# A nanobody against a ribonuclease P protein component

A phenylalanine on a helix offers its flat, nonpolar ring to a binder, in a site otherwise rich in lysine and arginine. It belongs to the target, the ribonuclease P protein component of an unclassified Zixibacteria organism, and the binder is a nanobody. The structures and outcomes that follow come from a structural model, and remain plausible but untested predictions.

Target sequence: MKDESLPKLLILKSKKEFEEVFEKGSRKSSGNLTIYCYTSNQPGIKFGFLADKRIKKSVSRNKLKRWLREIVRKNKEKFSSGQKTIFFAKKEALDKTYWDLYADFEKLFE

Starting nanobody: QVQLQESGGGLVQAGGSLRLSCAASGNIRSVYYMGWYRQAPGKEREFVAAIDYDGRTDYADSVKGRFTISRDNAKNTVYLQMNSLKPEDTAVYYCASLIMDYWGQGTQVTVSS

The two are predicted to dock like this:
């Protein structure tokens, strides 16, 4: 059986992996979405998903992460080998829709 | 590895002021979106204030107009200026990243009536 979601191999997991991207990468923001992206000379694509720690309920944080994963899953072709990208959603995204966050994504990749 | 260290806590009379500091070391880019939390005895830790990468701020309703968060990027330090202090502000104050799970050890603030 093939897995049609983002494979776990493509997900940043450790604090060290996240810290590398924060240290070496660039930051861009639109609306309630911020990305940090670092391109290394090593092959492979990695994604990290974070939600604003101001959000008290884990259900709400996981909702935002789920939206971001779906946006990335539908747009894999916009990413190149060597890229490590962290997606961070602000608390205010909870007051908006998936499509508002998707529009923020589109602005960052235009 | 990120390390966060709070300072500036102490005992003060109601109506007084304190300034808390949070010095960050290590990979400081992950701590440019920072906040202060506080925890009084027997209560849950609660949000106090935040400052993001662009300098935008957010405050809990209970402290708006009395507390000011600010940042000095050259010193990798975030500040909480606390004015018009009330006994209900008595708590251990923690600085923390709002992006990653990094916390300081906390500093005690005690406001006497």
């Amino acid at each position: 059986m093939k897995d049609e979601s983002l494979p776990k191999l493509l997900i940043l997991k450790s604090k060290k992996e996240f810290e590398e991207v924060f240290e070496k990468g660039s930051r861009k923001s639109s609306g309630n979405l911020t990305i940090y992206c670092y391109t290394s000379n090593q092959p492979g694509i990695k994604f990290g998903f974070l939600a604003d720690k101001r959000i008290k309920k884990s259900v709400s944080r996981n909702k935002l992460k789920r939206w971001l994963r779906e946006i990335v899953r539908k747009n894999k072709e916009k990413f190149s080998s060597g890229q490590k990208t962290i997606f961070f959603a602000k608390k205010e995204a909870l007051d908006k829709t998936y499509w508002d966050l998707y529009a923020d994504f589109e602005k960052l990749f235009e | 590895q990120v390390q966060l260290q709070e300072s500036g806590g102490g005992l003060v009379q109601a109506g007084g002021s304190l300034r808390l500091s949070c010095a960050a070391s290590g990979n400081i880019r992950s701590v440019y979106y920072m906040g202060w939390y506080r925890q009084a005895p027997g209560k849950e830790r609660e949000f106090v204030a935040a400052i993001d990468y662009d300098g935008r701020t957010d405050y809990a309703d209970s402290v708006k107009g009395r507390f000011t968060i600010s940042r000095d990027n050259a010193k990798n330090t975030v500040y909480l200026q606390m004015n018009s202090l009330k006994p209900e502000d008595t708590a251990v104050y923690y600085c923390a990243s709002l992006i990653m799970d990094y916390w300081g050890q906390g500093t005690q603030v005690t406001v006497s009536s």

Residues are numbered sequentially along each chain, without an antibody numbering scheme. The nanobody's CDR1 and CDR3 loops meet around that ring, the target's Phe22, while CDR2 faces its Arg27, Arg54 and Lys90. Each trial mutates the current lead, initially the starting nanobody.

## Trial 1: I99L and D101P

With I99L and D101P, the binder likely ranks far below the current lead. In CDR3, Ile99 rests against the target's Phe22 and Phe88, and the backbone of Asp101 hydrogen-bonds to its Lys15. The variant has no reliable pose. Leucine branches differently and proline constrains the backbone, so either might distort the loop.

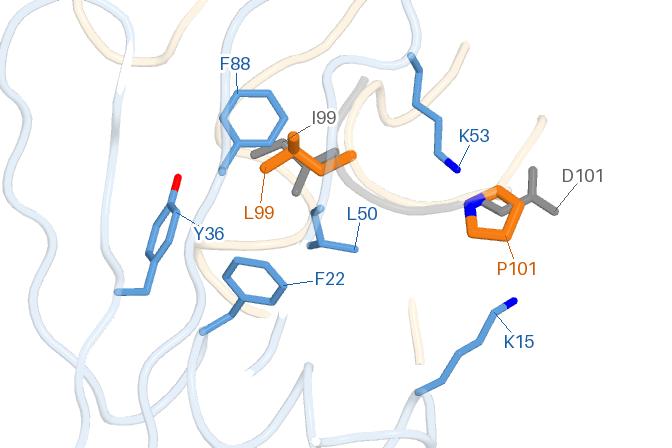
I99L and D101P overlaid on the earlier pose, with old side chains gray, new ones orange, and target residues including Lys15, Phe22 and Phe88 blue. Each close-up shows one of several predicted models, with close polar atoms joined by dashes; the description keeps to bonds found in a majority of the models.

## Trial 2: L98I and M100L

Against the target, L98I with M100L makes for a much worse predicted binder. Leu98 of CDR3 forms a backbone hydrogen bond with the target's Lys53, while Met100 lies against its Lys15, Phe18, Phe22 and Leu50. The model cannot place the variant with confidence. Both replacements are hydrophobic, which suggests that shape matters here too.

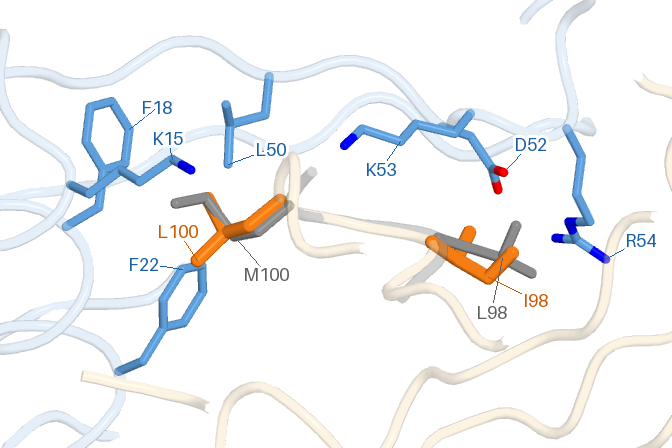
L98I and M100L beside the target's Phe18, Phe22, Leu50 and Lys53.

## Trial 3: Y33A and D54E

The binder is changed by Y33A and D54E, and a large impairment of binding is predicted. Tyr33 of CDR1 hydrogen-bonds to the target's Asp52 and Arg54 and leans on its Phe88, while Asp54 of CDR2 only grazes the target's Arg27. Alanine removes the ring and glutamate lengthens the acid, but with no dependable pose their effects cannot be separated.

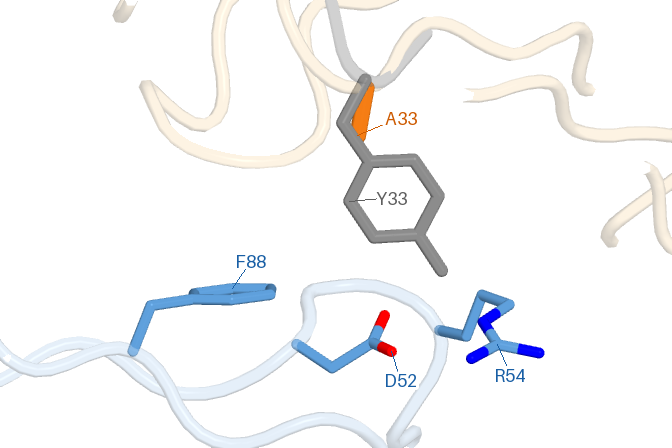
Y33A overlaid on the earlier pose, near the target's Asp52, Arg54 and Phe88.

## Trial 4: N27Y and D52F

Consider N27Y with D52F, which is expected to worsen binding greatly. In CDR1, Tyr27 lies against the target's Glu19 and Glu23 but lacks the asparagine's hydrogen bond to the Glu19 backbone. In CDR2, Phe52 gives up a salt bridge to the target's Lys90 and finds no lasting partner. Trading polar bonds for bulk may explain the loss.

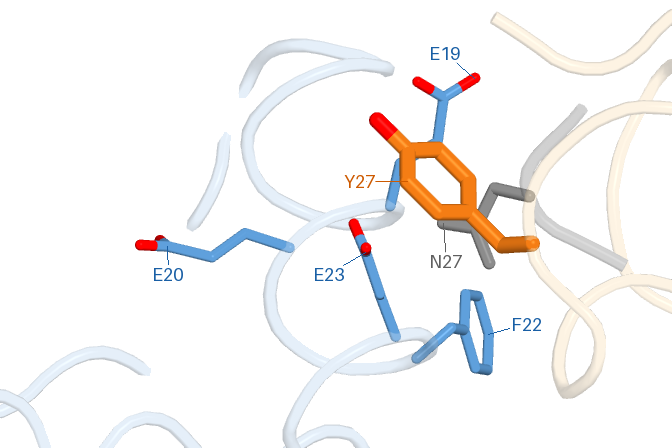
N27Y beside the target's Glu19, Phe22 and Glu23.

## Trial 5: D52Y and Y53L

The binder is altered by D52Y and Y53L, and its modelled grip is thereby greatly loosened. Leu53 keeps the tyrosine's contact with the target's Arg27, but Tyr52 forfeits the salt bridge to its Lys90. The binder's Asn27 and Tyr33 also lose hydrogen bonds. Removing an acid probably suits this basic patch poorly.

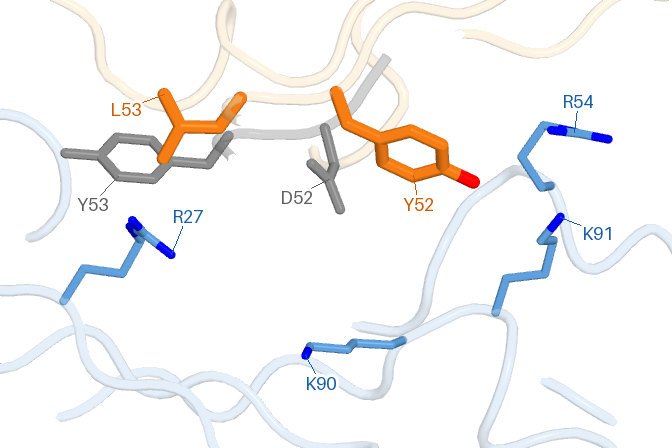
D52Y and Y53L among the target's Arg27, Arg54, Lys90 and Lys91.

## Trial 6: D54T and L98D

Compared with the current lead, D54T with L98D produces far looser predicted binding. The binder's Asp54 makes little contact, whereas its Leu98 nestles against the target's Lys53 and Arg54. No trustworthy pose emerges. Although those partners are basic, their long aliphatic stems may prefer leucine to an acid.

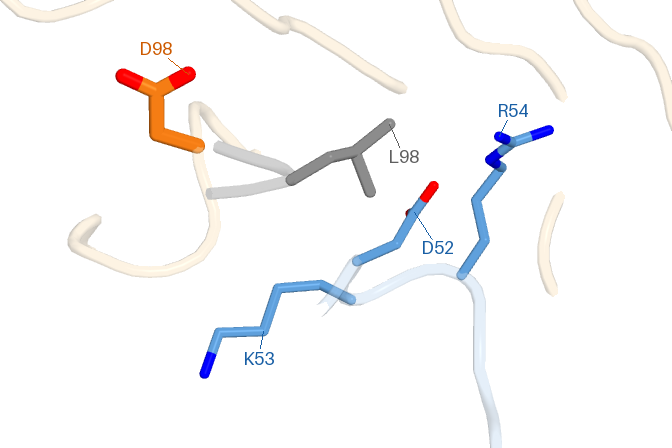
L98D overlaid on the earlier pose, beside the target's Asp52, Lys53 and Arg54.

## Trial 7: D54W

With D54W, the binder likely ranks well below the current lead. Asp54 only brushes the target's Arg27, yet this one mutation leaves the pose uncertain. The contacts do not explain it; tryptophan may disturb the CDR2 turn or remove useful negative charge.

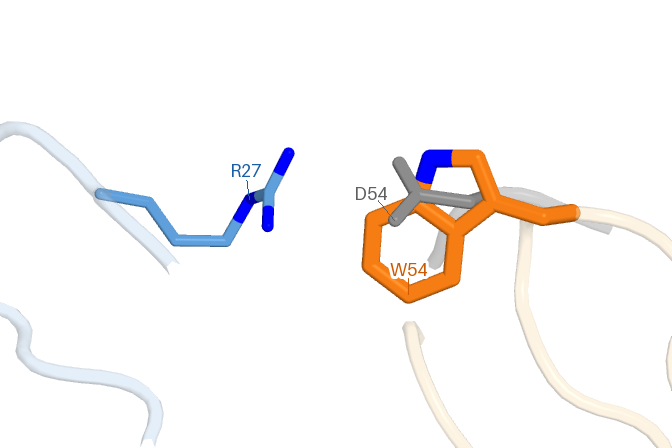
D54W near the target's Arg27.

## Trial 8: S30G and Y33K

Against the target, S30G with Y33K makes for a far worse binder in the model. Ser30 of CDR1 touches the target's Phe22, and Tyr33 bonds to its Asp52 and Arg54. The variant cannot be placed reliably. Glycine may slacken the loop, and lysine brings positive charge toward an already basic surface.

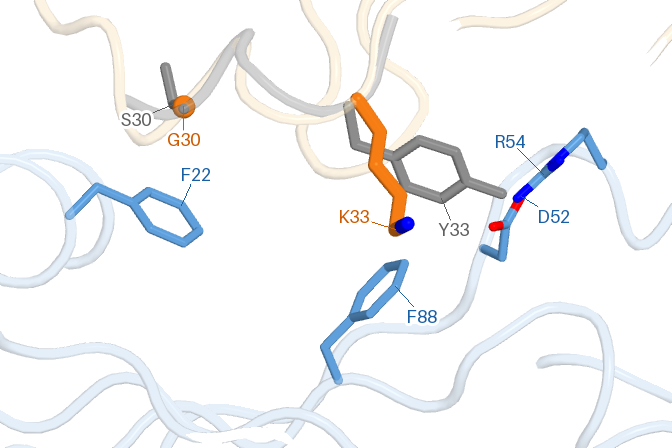
S30G and Y33K with the target's Phe22, Asp52, Arg54 and Phe88.

## Trial 9: R29Q and Y102L

The binder is changed by R29Q and Y102L, and what follows is a severe predicted impairment. Arg29 of CDR1 lies on the target's Phe22 and bonds to its Gly25 backbone. Tyr102 of CDR3 covers the target's Lys15 and Glu19 and hydrogen-bonds to the latter, which leucine's side chain cannot do. Without a credible pose, neither mutation can be singled out.

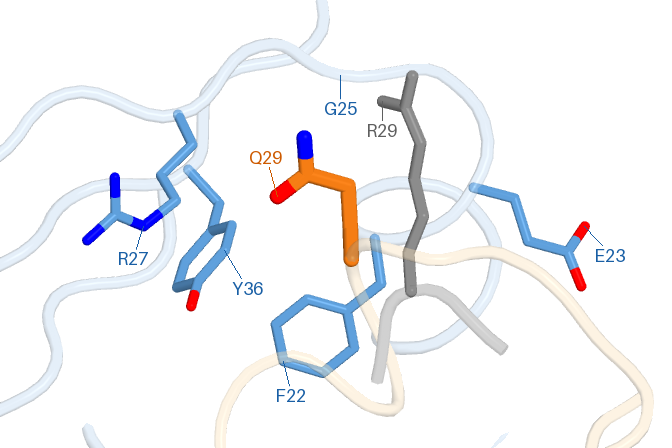
R29Q near the target's Phe22, Glu23 and Gly25.

## Trial 10: D52Y and D101E

Consider D52Y with D101E, which is predicted to weaken binding sharply. The binder's Asp101 meets the target's Lys15 through its backbone, a bond glutamate could in principle keep. Tyrosine, however, cannot replace Asp52's salt bridge to the target's Lys90. The pose is unresolved, but the result echoes the earlier aromatic replacements at position 52.

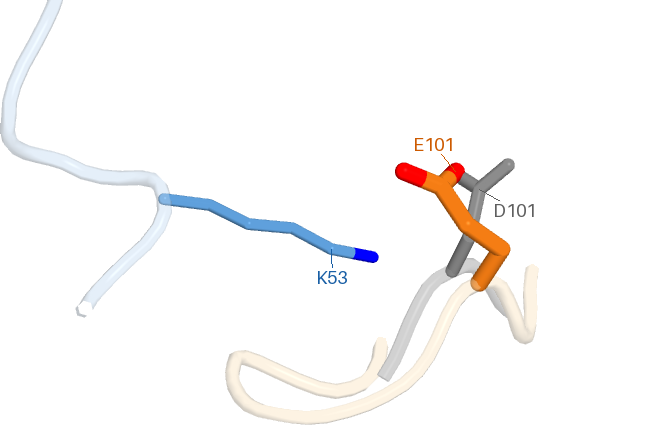
D101E near the target's Lys53.

## Trial 11: D101R

The binder is altered by D101R, and its predicted grip is much loosened. No convincing pose remains, although Asp101's bond to the target's Lys15 uses only backbone atoms. Charge reversal near the target's Lys53 is a possible cause, as is a change in loop shape.

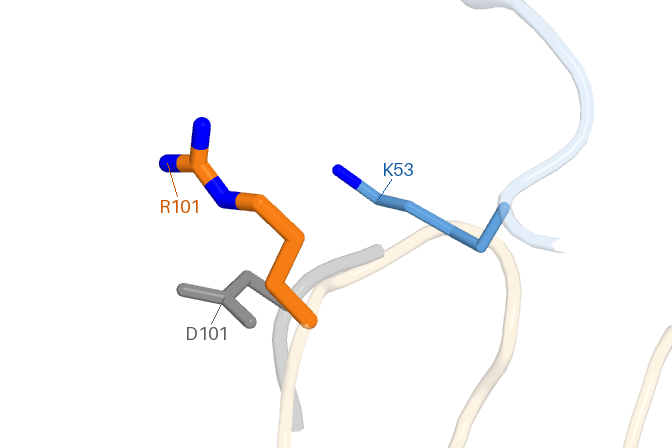
D101R overlaid on the earlier pose, near the target's Lys53.

## Trial 12: R29W and S30E

Relative to the current lead, R29W with S30E produces much looser computed binding. The original residues both touch the target's Phe22, but neither replacement holds a contact. The binder's Asn27 also lets go of the target's Glu19 and Glu23, suggesting that this stretch of CDR1 pulls away from the helix.

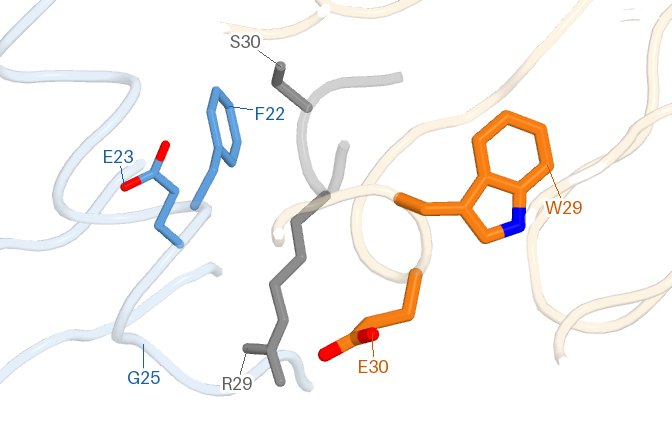
R29W and S30E with the target's Phe22, Glu23 and Gly25.

## Trial 13: R29S and I99M

With R29S and I99M, the binder likely ranks far beneath the current lead. Both Arg29 and Ile99 lie against the target's Phe22, and the variant has no settled pose. Serine may be too short to cover the ring, and flexible methionine may fit less snugly than isoleucine.

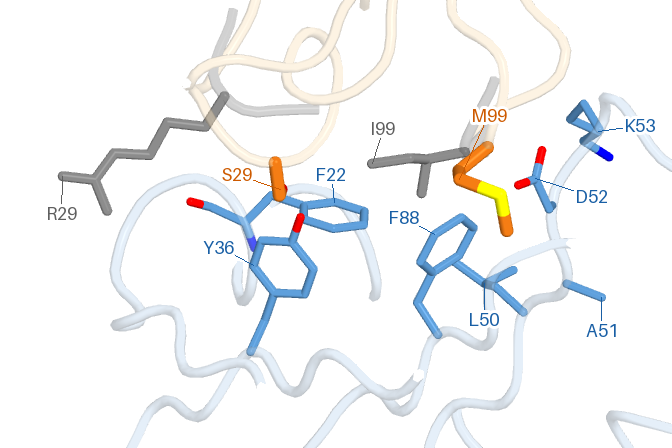
R29S and I99M overlaid on the earlier pose, with the target's Phe22, Tyr36 and Phe88.

## Trial 14: Y33D and Y53D

Against the target, Y33D with Y53D makes for a better predicted binder. Where Tyr53 simply leaned on the target's Arg27, Asp53 forms salt bridges with Arg27 and Lys90 and hydrogen-bonds to the target's Ser29 and Thr34. Asp33 gives up the tyrosine's hydrogen bonds and only skims the target's Phe88 and Lys90.

Elsewhere, the binder's Tyr32 and Ala50 gain contact with the target's Arg27 and Arg54, respectively, while Asp101 loses its backbone bond. Better charge matching probably outweighs the losses, though neither mutation is tested alone. Both are carried into the new current lead.

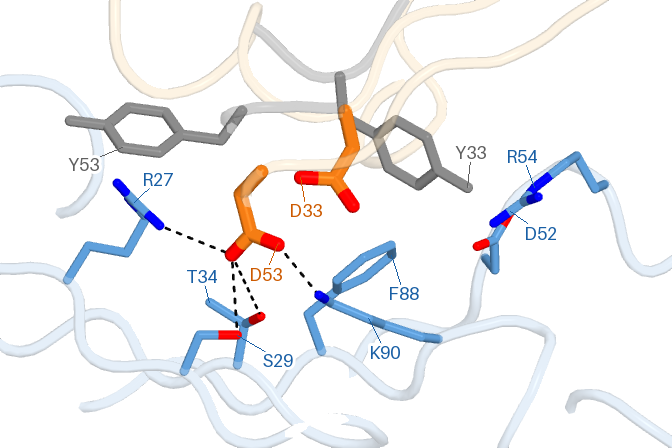
Y33D and Y53D among the target's Arg27, Ser29, Thr34, Phe88 and Lys90.

## Trial 15: D33Q and D54F

The binder is changed by D33Q and D54F, with a large predicted impairment of binding. In the current lead, Asp54 forms a salt bridge with the target's Lys90, and Asp33 sits lightly beside that lysine. The variant yields no secure pose, perhaps because it loses both charges or because phenylalanine is too bulky for the turn.

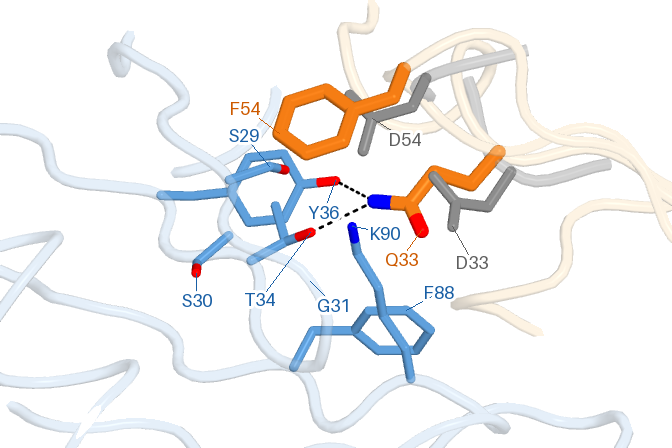
D33Q and D54F near the target's Ser29, Phe88 and Lys90.

## Trial 16: R29Q

Consider R29Q, which tends to improve predicted binding. Gln29 keeps the arginine's contact with the target's Phe22 and its bond to the Gly25 backbone, and trades a bond to the target's Glu23 backbone for one to that of Phe22. In CDR2, Arg56 exchanges a salt bridge to the target's Glu92 for a hydrogen bond to its Asn32.

Glutamine plausibly offers enough reach without placing positive charge near the target's Arg27. The mutation joins the current lead. In hindsight, Y102L is the likelier cause of the loss in trial 9, although the background differs.

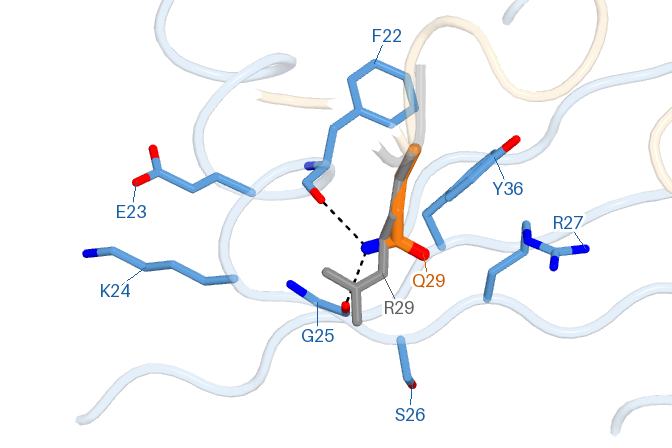
R29Q beside the target's Phe22, Glu23, Gly25 and Arg27.

## Trial 17: R56L

The binder is altered by R56L, and its modelled grip is loosened. Arg56 hydrogen-bonds to the target's Gly31 backbone and Asn32, whereas leucine merely rests against its Glu92. Those bonds appear to be worth more than relief from the like charge of the target's Lys90.

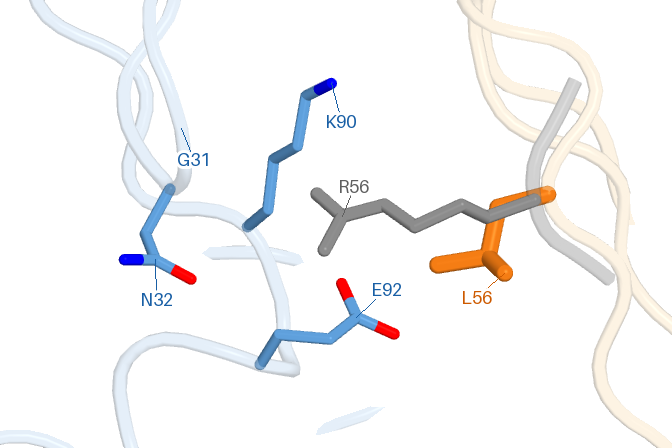
R56L with the target's Gly31, Asn32, Lys90 and Glu92.

## Trial 18: A50S and D54A

Compared with the current lead, A50S with D54A produces roughly equivalent predicted binding. In CDR2, Ser50 touches the target's Arg54 more lightly than alanine does, and Ala54 surrenders the salt bridge to its Lys90. That bridge may be dispensable because the binder's Asp52 and Asp53 serve the same lysine. Neither mutation is kept.

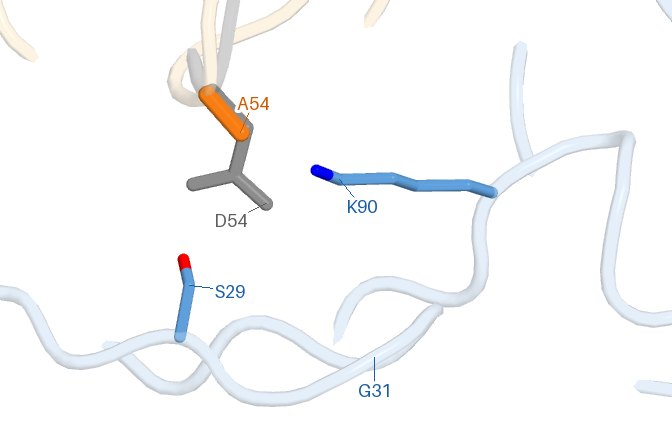
D54A near the target's Ser29, Gly31 and Lys90.

## Trial 19: A50S and Y102P

With A50S and Y102P, the binder likely ranks far below the current lead. Ser50 hydrogen-bonds to the target's Arg54, but Pro102 loses the tyrosine's hold on its Lys15 and Glu19, and the binder's Ser30 leaves the target's Phe22. Since A50S appears tolerated in trial 18, proline is the likelier cause.

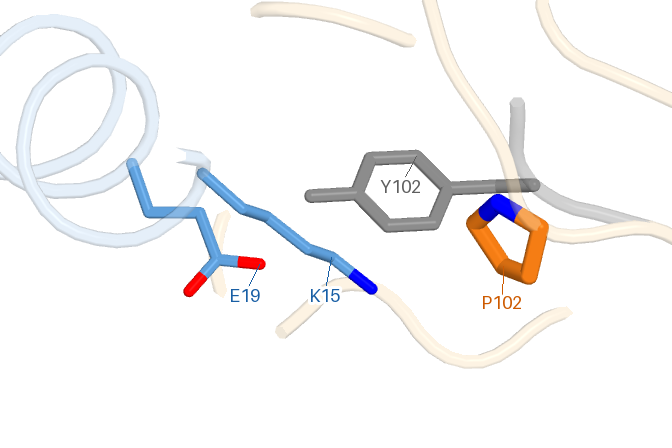
Y102P near the target's Lys15 and Glu19.

## The resulting design

The best design carries R29Q, Y33D and Y53D. It is predicted to bind far better than the starting nanobody, with a confidently modelled interface.

Final nanobody: QVQLQESGGGLVQAGGSLRLSCAASGNIQSVYDMGWYRQAPGKEREFVAAIDDDGRTDYADSVKGRFTISRDNAKNTVYLQMNSLKPEDTAVYYCASLIMDYWGQGTQVTVSS

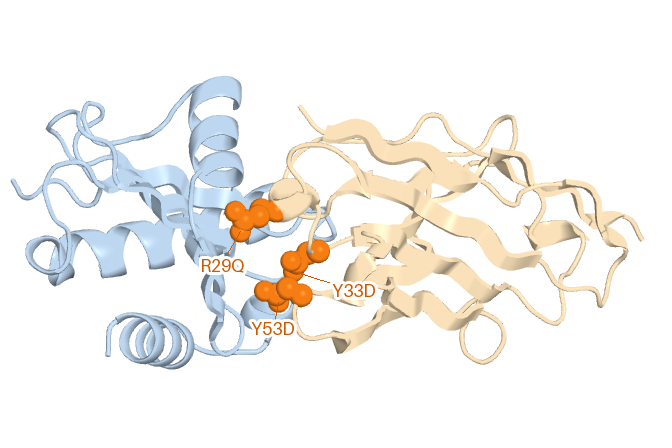
The whole final complex, with the target pale blue, the binder pale orange and the mutated side chains as orange spheres.

## What the target wants

Around the target's Phe18, Phe22, Leu50 and Phe88, the predictions favor the binder's original Ile99 and Met100, flanked by Leu98 and Tyr102. Even conservative changes in this loop fare badly, though these positions are only tested in paired mutations. In CDR1, Asn27 and a neutral Gln29 supply hydrogen bonds to the target's backbone, with a small Ser30 beside the target's Phe22.

Facing the target's Arg27 and Lys90, the predictions favor short acids at binder positions 52 and 53, with Asp33 nearby. Position 54 seems to accept alanine once those acids are present, while Arg56 is worth keeping for its hydrogen bonds. They disfavor aromatic residues at 52 and 54, arginine at 101, and replacements at 102 that give up the tyrosine's ring and hydroxyl.